Engineer: A tyrosine flanked by two cysteines marks a loop on our target, D,D-heptose 1,7-bisphosphate phosphatase from Bacillota. The binder is a 64-residue minibinder.

Target sequence: MNKAVFLDRDGVINEVKSNRVKFVNRKEDLYFLEGVAEAIKKLNEAGFHIFVVTNQGGVGLGYMTEETLEDIHQHMARELAKEGANITEIMACTHSPHENCYCRKPGSQMLLDLIDDYDVDIMKSYLVGDREPDIEAGNAVGIKSLMVVNTHPEAYKCFKNLSEAVEWILEDEKA

Starting binder: VSAPRGKYSTPEGLRRYIETPRGLRSMFSRLERYYSREELERMSIDELVDAAVAYFERRAARRR

This is the structural model for those sequences.
Amino acid sequence: MNKAVFLDRDGVINEVKSNRVKFVNRKEDLYFLEGVAEAIKKLNEAGFHIFVVTNQGGVGLGYMTEETLEDIHQHMARELAKEGANITEIMACTHSPHENCYCRKPGSQMLLDLIDDYDVDIMKSYLVGDREPDIEAGNAVGIKSLMVVNTHPEAYKCFKNLSEAVEWILEDEKA
Amino acid sequence: VSAPRGKYSTPEGLRRYIETPRGLRSMFSRLERYYSREELERMSIDELVDAAVAYFERRAARRR
């Protein structure tokens, strides 16, 4: 069985709702948050598979195409790889937030799919998100769900950023 | 660094997976990107297997 870290994209990996970018609608809108590549690289070196699990309702709302989203994610993965940070797979829900789909967080189906596809050991794995739906989805699966930037009473632990969450993960897995 | 995916590598493996309640829900979730829920609910198991094969072929192509 494999150990993994499931990351939200927006607000964990890249900027959103900032002075220079509100939403990422094309690859030129993608600005990495500080320390993200180094944090992912440390997890890779510790033997974690890294998955990105993201709600991208802008596709279903018509703000971007699926092809554009794929281009953004290929760009993201390539830029991280230049820094030695490797993503195993990116899974996105592209349905409108107004649809009743199976995949959109706080539903946990994207997590369940990746766990099944990659034979993930939930007990040795973690989720990192910055919003309540991330924590809710992870908790429904029984994975240690960590929040960054914000706090949430249902989060297992809260941290300032991904770098601090990763330092805790690396310590916790030794227990 | 690839994870194991052997159970999805053949139509027979996909069929066995889809025939479980967990596998069916999983395939509906993935295929809703391409089909309406009504379309999926009307599909036979053979049609679902064919759609699932196409889904995994598209996914593999995106990773290349």
């Amino acid at each position: 069985m494999n150990k993994a870290v499931f990351l939200d994209r927006d607000g964990v990996i890249n900027e959103v709702k900032s002075n220079r970018v509100k939403f990422v609608n094309r690859k030129e809108d993608l600005y990495f948050l500080e320390g993200v590549a180094e944090a992912i690289k440390k997890l890779n070196e510790a033997g974690f598979h890294i998955f990105v699990v993201t709600n991208q309702g802008g596709v279903g709302l018509g703000y971007m195409t699926e092809e554009t989203l794929e281009d953004i994610h290929q760009h993201m993965a390539r830029e991280l790889a230049k820094e030695g940070a490797n993503i195993t797979e990116i899974m996105a829900c592209t349905h409108s937030p107004h649809e009743n789909c199976y995949c959109r967080k706080p539903g946990s189906q994207m997590l369940l799919d990746l766990i099944d596809d990659y034979d993930v050991d939930i007990m040795k794995s973690y989720l990192v998100g910055d919003r309540e739906p991330d924590i809710e989805a992870g908790n429904a699966v029984g994975i240690k769900s960590l929040m960054v930037v914000n706090t949430h009473p249902e989060a297992y632990k809260c941290f300032k950023n991904l770098s601090e969450a990763v330092e805790w993960i690396l310590e916790d897995e030794k227990a | 660094v690839s994870a194991p995916r052997g159970k999805y590598s053949t139509p027979e493996g996909l069929r066995r997976y889809i025939e479980t309640p967990r596998g069916l829900r999983s395939m509906f979730s993935r295929l809703e990107r391409y089909y309406s829920r009504e379309e999926l609910e009307r599909m036979s198991i053979d049609e679902l297997v064919d759609a699932a094969v196409a889904y995994f072929e598209r996914r593999a192509a995106r990773r290349r």

Analyst: That is the target's Tyr102. The binder's second helix lies against it and reaches a target helix bearing Gln109, Asp113, Asp116 and Asp117. All structures and binding effects here are computed, not measured. Each variant is compared with the baseline, the best binder so far.

Engineer: What happens to binding when the binder carries Arg25Asp?

Analyst: It probably deteriorates. Arg25, in helix 2, rests against the target's Tyr102 and Gln109 and hydrogen-bonds to the latter. The variant has no reliable pose, but aspartate is plausibly too short for those contacts and poorly suited to an acidic surface.

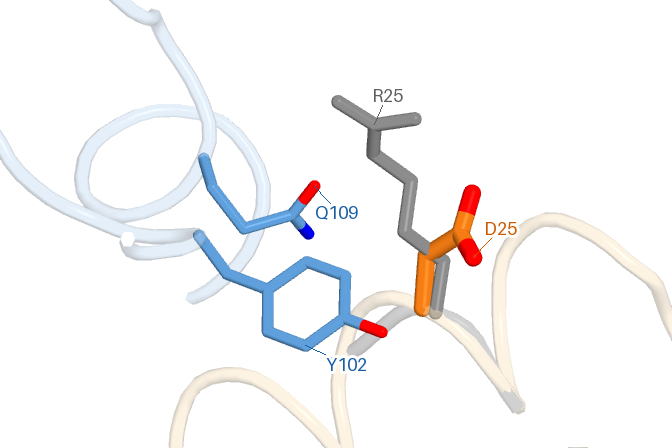
Arg25Asp, with the old side chain gray, the new one orange, and target Tyr102 and Gln109 blue. Here and below, any dashes link polar atoms that lie close in one sampled model; the text follows the consensus of the predictions, so the two can differ.

Engineer: Is Arg37Ile+Arg62Asp a stronger binder than the baseline, or a weaker one?

Analyst: A weaker one, by prediction. Arg37, in helix 3, hydrogen-bonds to the target's Asn100 backbone and lies against Tyr102, while Arg62, in helix 4, forms a salt bridge with target Glu70. Neither replacement can supply those polar interactions, so either could be responsible.

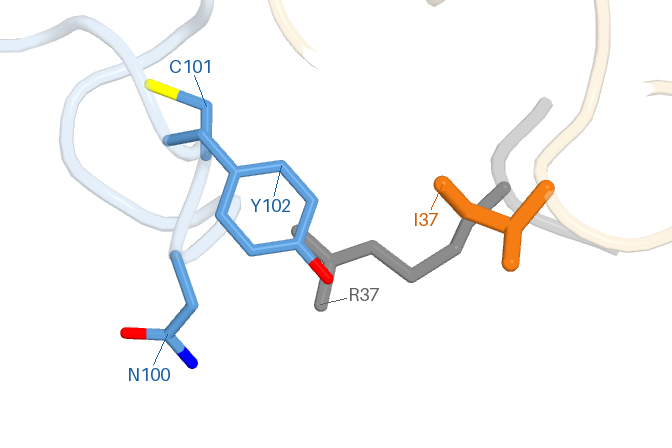
Arg37Ile beside target Asn100, Cys101 and Tyr102.

Engineer: Would Lys7Asn+Arg62Lys be worth keeping?

Analyst: No, predicted binding declines. The binder's loop residue Lys7 has no steady target contact, and lysine at 62 preserves the charge facing target Glu70. With the variant's placement uncertain, the contacts don't explain this loss.

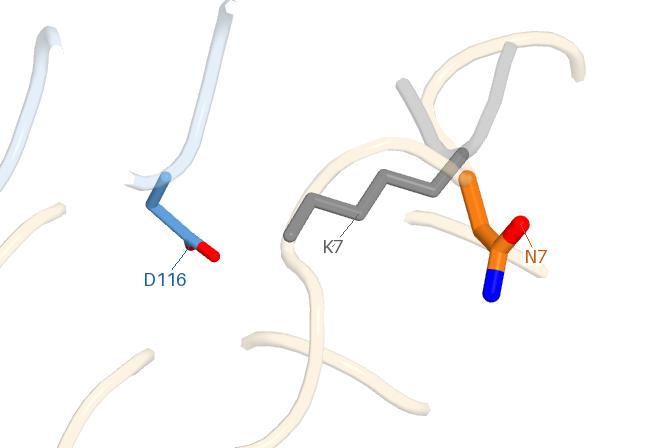
Lys7Asn overlaid on the baseline pose, with target Asp116.

Engineer: True or false: Arg25Phe+Arg30His would favor binding.

Analyst: False; it is expected to disfavor binding. Arg30, in helix 2, forms salt bridges with target Asp113 and Asp117, which a mostly neutral histidine would struggle to replace. Phenylalanine at 25 also cannot hydrogen-bond to target Gln109, so the blame can't be assigned.

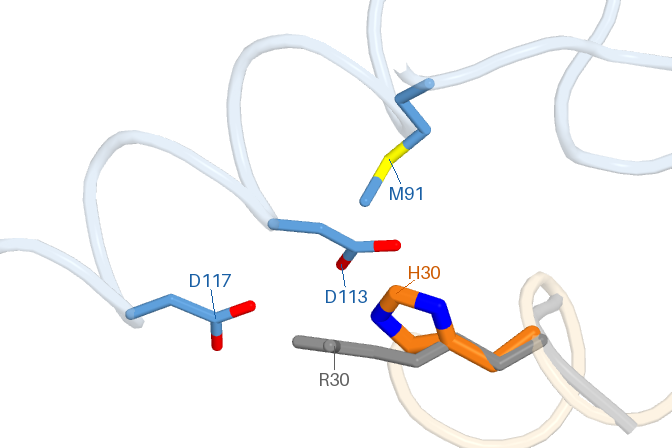
Arg30His overlaid on the baseline pose, with target Met91, Asp113 and Asp117.

Engineer: How does binding respond to Arg30His+Glu32Tyr?

Analyst: It probably weakens. Glu32, also in helix 2, touches target Tyr102 and hydrogen-bonds to its backbone. No dependable pose shows what tyrosine does instead, and losing Arg30's salt bridges may be enough to explain the result.

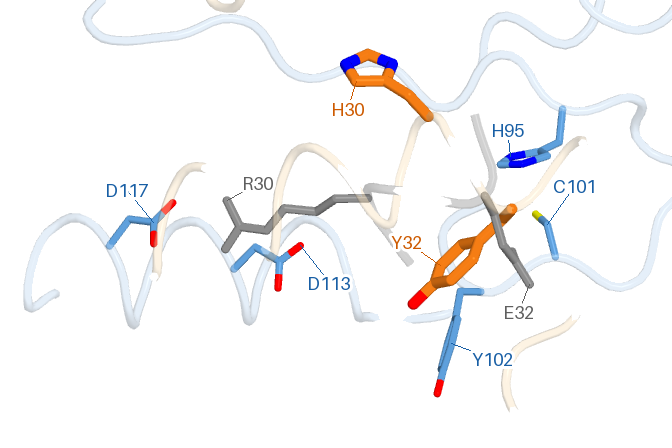
Arg30His+Glu32Tyr with target His95, Tyr102, Asp113 and Asp117.

Engineer: Which describes Ser2Pro+Arg59Glu, stronger or weaker?

Analyst: Weaker, in the predictions. The binder's Ser2 sits in a loop without lasting target contact, whereas Arg59, in helix 4, pairs with target Glu89 and Asp117. Putting another negative charge between those acids is the likelier cause, though it isn't isolated.

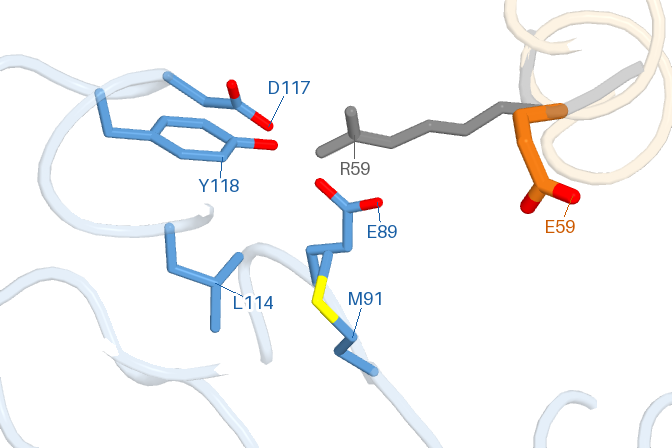
Arg59Glu overlaid on the baseline pose, with target Glu89, Asp117 and Tyr118.

Engineer: If Ala3Trp+Glu32Tyr were adopted, would it help?

Analyst: No, computed binding falls. Ala3, in the binder's opening loop, sits against target Tyr118, and Glu32 holds the backbone of target Tyr102. Either bulky ring might fit poorly, but the variant can't be placed well enough to tell.

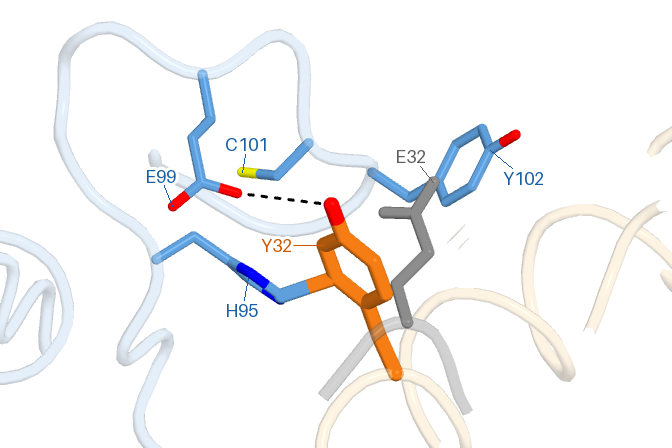
Glu32Tyr with target His95, Glu99, Cys101 and Tyr102.

Engineer: True or false: Arg37Leu alone would favor binding.

Analyst: False; it is predicted to bind less well. Leucine could in principle cover an aromatic ring, but its side chain cannot donate arginine's hydrogen bond to the target's Asn100 backbone. No clear bound arrangement emerges.

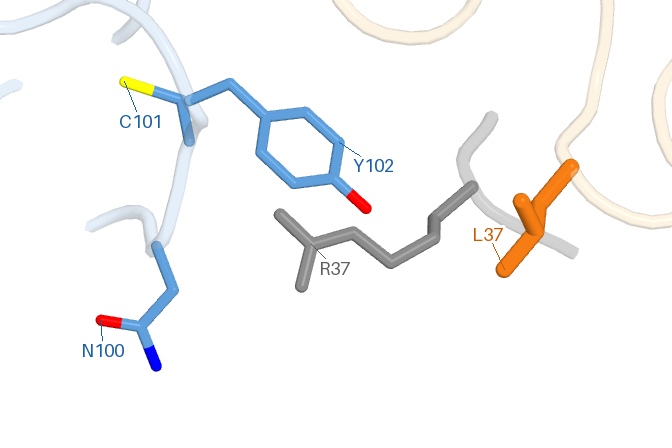
Arg37Leu beside target Asn100, Cys101 and Tyr102.

Engineer: What happens with Arg37Met?

Analyst: Binding probably deteriorates, and the pose is again unsettled. Methionine resembles arginine's flexible stem without its charged tip. Together with leucine, this suggests that the target's Asn100 and Tyr102 need more than a hydrophobic neighbor here.

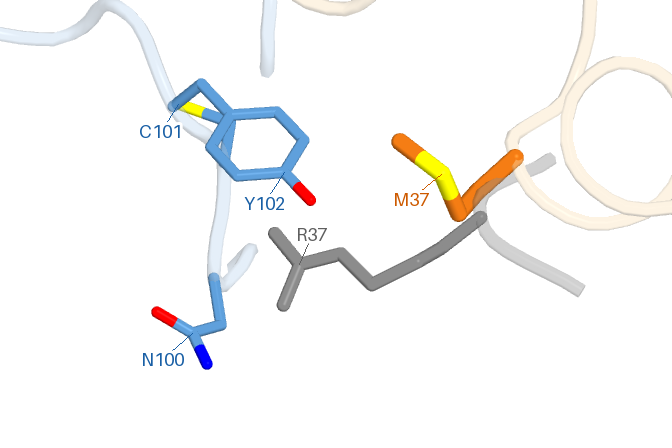
Arg37Met beside target Asn100, Cys101 and Tyr102.

Engineer: Does Pro4Ala+Arg30Phe make a stronger binder or a weaker one?

Analyst: A weaker one, as modelled. Pro4, in the binder's opening loop, only grazes target Asn2, Asp117 and Tyr118. Phenylalanine at 30 offers no charge to target Asp113 and Asp117, which seems the larger problem, although a looser loop could contribute.

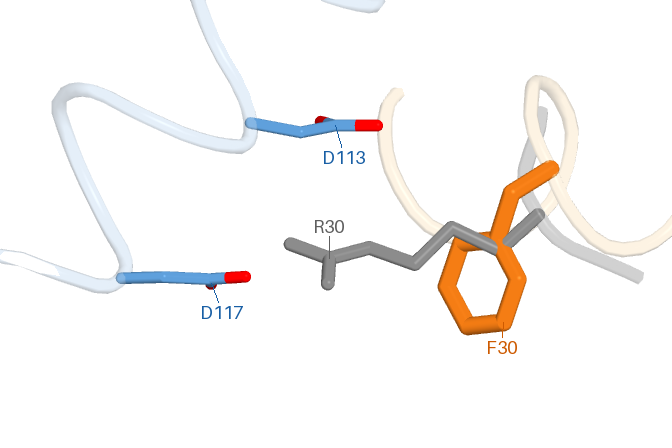
Arg30Phe overlaid on the baseline pose, with target Asp113 and Asp117.

Engineer: Is Arg22Val worth adopting?

Analyst: No, predicted binding drops. Arg22, in helix 2, merely brushes target Leu112 and Asp116, and the variant has no trustworthy pose, so contacts explain little. Valine may cost longer-range attraction to the acids, or suit the helix less well.

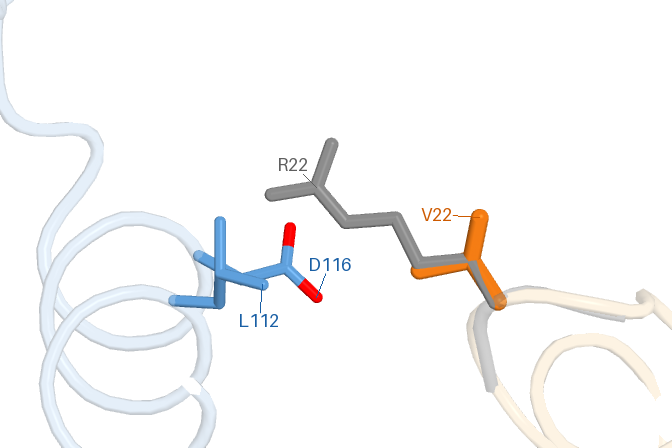
Arg22Val overlaid on the baseline pose, with target Leu112 and Asp116.

Engineer: True or false: Glu32Lys would favor binding.

Analyst: False; it probably disfavors binding. Glutamate can accept a hydrogen bond from the target's Tyr102 backbone, while lysine's side chain can only donate. That explanation is an inference, since the new contacts are unresolved, but it cautions against adding positive charge everywhere.

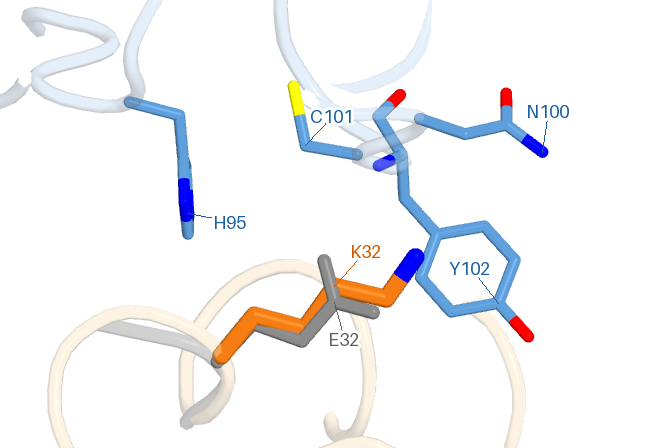
Glu32Lys overlaid on the baseline pose, with target His95, Cys101 and Tyr102.

Engineer: What does Arg5Ala+Arg62Val do to binding?

Analyst: It probably stays level. Val62 loses the salt bridge to target Glu70 and hardly reaches it. In the binder's opening loop, Arg5 skims target Asp117 and Tyr118, whereas Ala5 makes a backbone-to-backbone hydrogen bond with Asp117. Either the changes offset each other or that bridge matters little. The starting design remains the baseline.

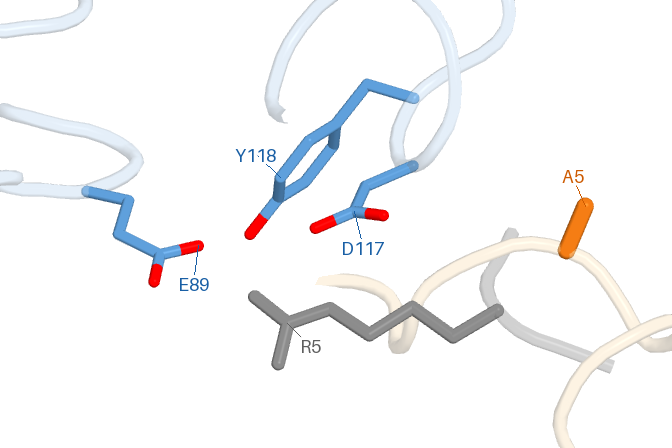
Arg5Ala with target Glu89, Asp117 and Tyr118.

Engineer: Is Val1Thr+Arg63Leu stronger or weaker than the baseline?

Analyst: Far stronger, by prediction, and it becomes the baseline. In helix 4, Arg63's salt bridge with target Glu89 gives way to leucine packing against the same residue. At the binder's tip, Val1 grazes target His49 and Thr88, while Thr1 has no steady contact. The binder's Pro4 also settles against target Asp117. Leucine may suit the carbon stem of Glu89, whose charge already has a partner in binder Arg59, but neither mutation is tested alone.

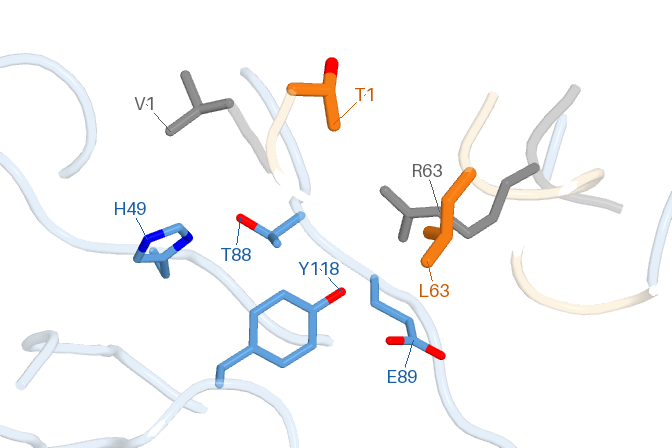
Val1Thr+Arg63Leu with target His49, Thr88, Glu89 and Tyr118.

Engineer: Would Glu32His be worth adding?

Analyst: Yes, predicted binding improves, so it carries forward. Histidine gives up the hydrogen bond to the target's Tyr102 backbone but nestles against His95, Cys101 and Tyr102 together. The binder's Arg37 also gains a hydrogen bond to that tyrosine. A compact ring may repay the lost bond with broader packing, in a way lysine apparently cannot.

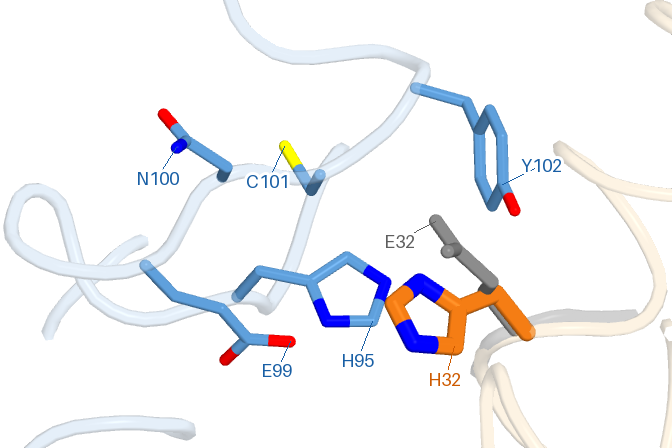
Glu32His with target His95, Cys101 and Tyr102.

Engineer: True or false: Arg30Gln+Arg62Asn would favor binding over this baseline.

Analyst: False; predicted binding is far worse. In this baseline Arg62 only lightly touches target Glu70 and Glu89, while Arg30 still bridges target Asp113 and Asp117. Suspicion therefore falls mainly on the neutral glutamine, though no firm pose confirms it.

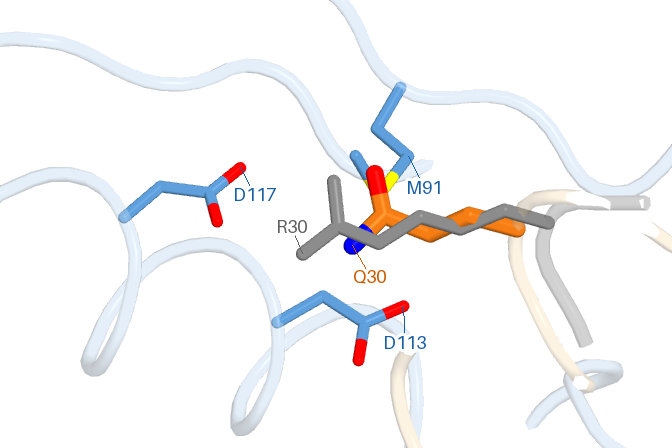
Arg30Gln with target Met91, Asp113 and Asp117.

Engineer: What happens when the binder carries Ser2Met+Arg30Met?

Analyst: Binding probably deteriorates sharply, leaving no well-defined pose. Ser2 has no steady contact to lose. Methionine at 30 retains much of arginine's reach but cannot form salt bridges with the target's aspartates, which again points to charge.

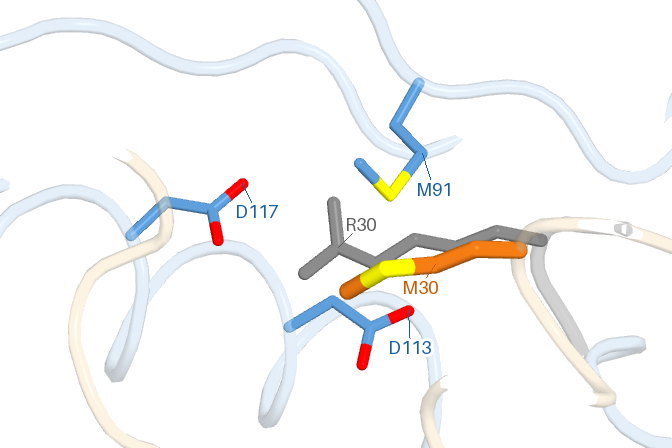
Arg30Met overlaid on the baseline pose, with target Met91, Asp113 and Asp117.

Engineer: Which better describes Ser26Pro, stronger or weaker?

Analyst: Much weaker, as computed. Ser26 hydrogen-bonds to target Asp113 from within helix 2. Proline removes the hydroxyl and may distort the helix that also presents the binder's Arg25 and Arg30.

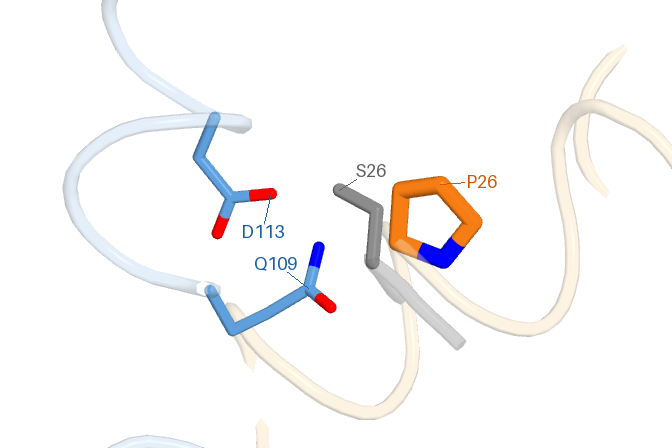
Ser26Pro with target Gln109 and Asp113.

Engineer: Would Tyr17Trp+Phe28Arg be worth keeping?

Analyst: Yes, modelled binding improves, and both are kept. In helix 1, Tyr17's hydrogen bond to target Asp116 is replaced by tryptophan packing. In helix 2, Arg28 lies against target Tyr102 as phenylalanine does. The binder's Arg25 gains packing on that tyrosine relative to the baseline, while Arg37 loses its hydrogen bond to it. The larger ring at 17 could help, as could a cation beside an aromatic ring on an acidic surface, but their shares can't be separated.

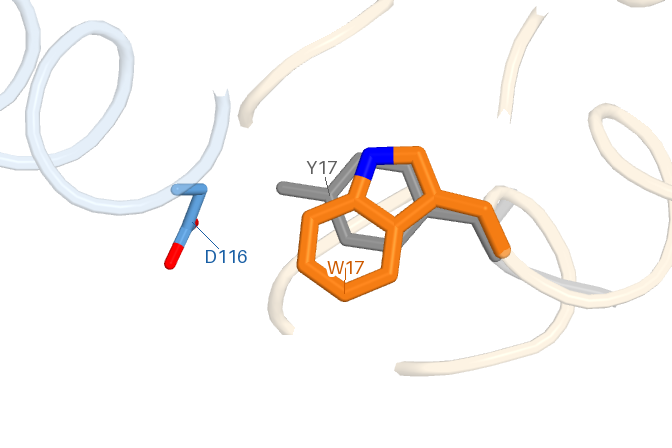
Tyr17Trp with target Asp116.

Engineer: Which design comes out best overall?

Analyst: The one carrying Val1Thr+Tyr17Trp+Phe28Arg+Glu32His+Arg63Leu. It is predicted to bind far better than the start, with a confidently modelled interface.

Final binder: TSAPRGKYSTPEGLRRWIETPRGLRSMRSRLHRYYSREELERMSIDELVDAAVAYFERRAARLR

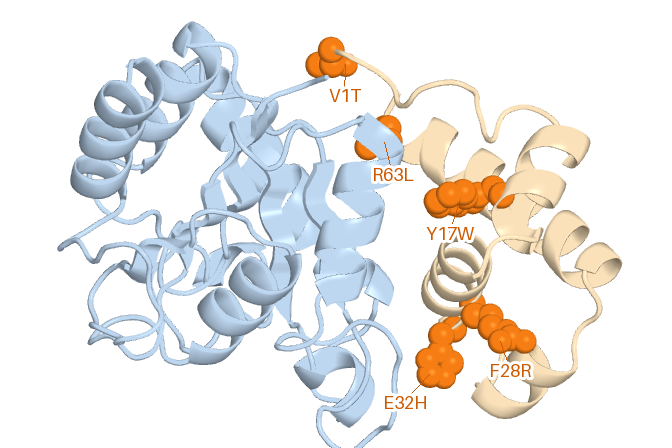
The final complex, with the target pale blue, the binder pale orange and side chains that differ from the start as orange spheres.

Engineer: So what does this target want from a binder?

Analyst: The predictions favor surrounding the target's Tyr102, here with binder Arg25, Arg28, Ser29, His32 and Arg37. Positions 25 and 37 appear to need long side chains that both pack and hydrogen-bond, reaching target Gln109 and the Asn100 backbone respectively. Position 32 does best with a compact histidine ring.

Along the acidic surface, they favor binder Arg30 against target Asp113 and Asp117, binder Ser26 against Asp113, and binder Arg59 between Glu89 and Asp117. Every variant lacking Arg30 fares worse, though each carries a second mutation, as does the one lacking Arg59. Binder Arg22 also seems worth preserving, and it pairs with target Asp116 in the final model. Not every acid needs another charged partner: binder Leu63 and Trp17 pack against target Glu89 and Asp116, each arriving in an improved double mutant, and position 62 can give up its salt bridge in at least one combination.

The predictions argue against acids at binder positions 25 and 59, neutral residues at 30, hydrophobic replacements at 22 and 37, lysine at 32, and proline at 26, within the helix that carries much of the interface.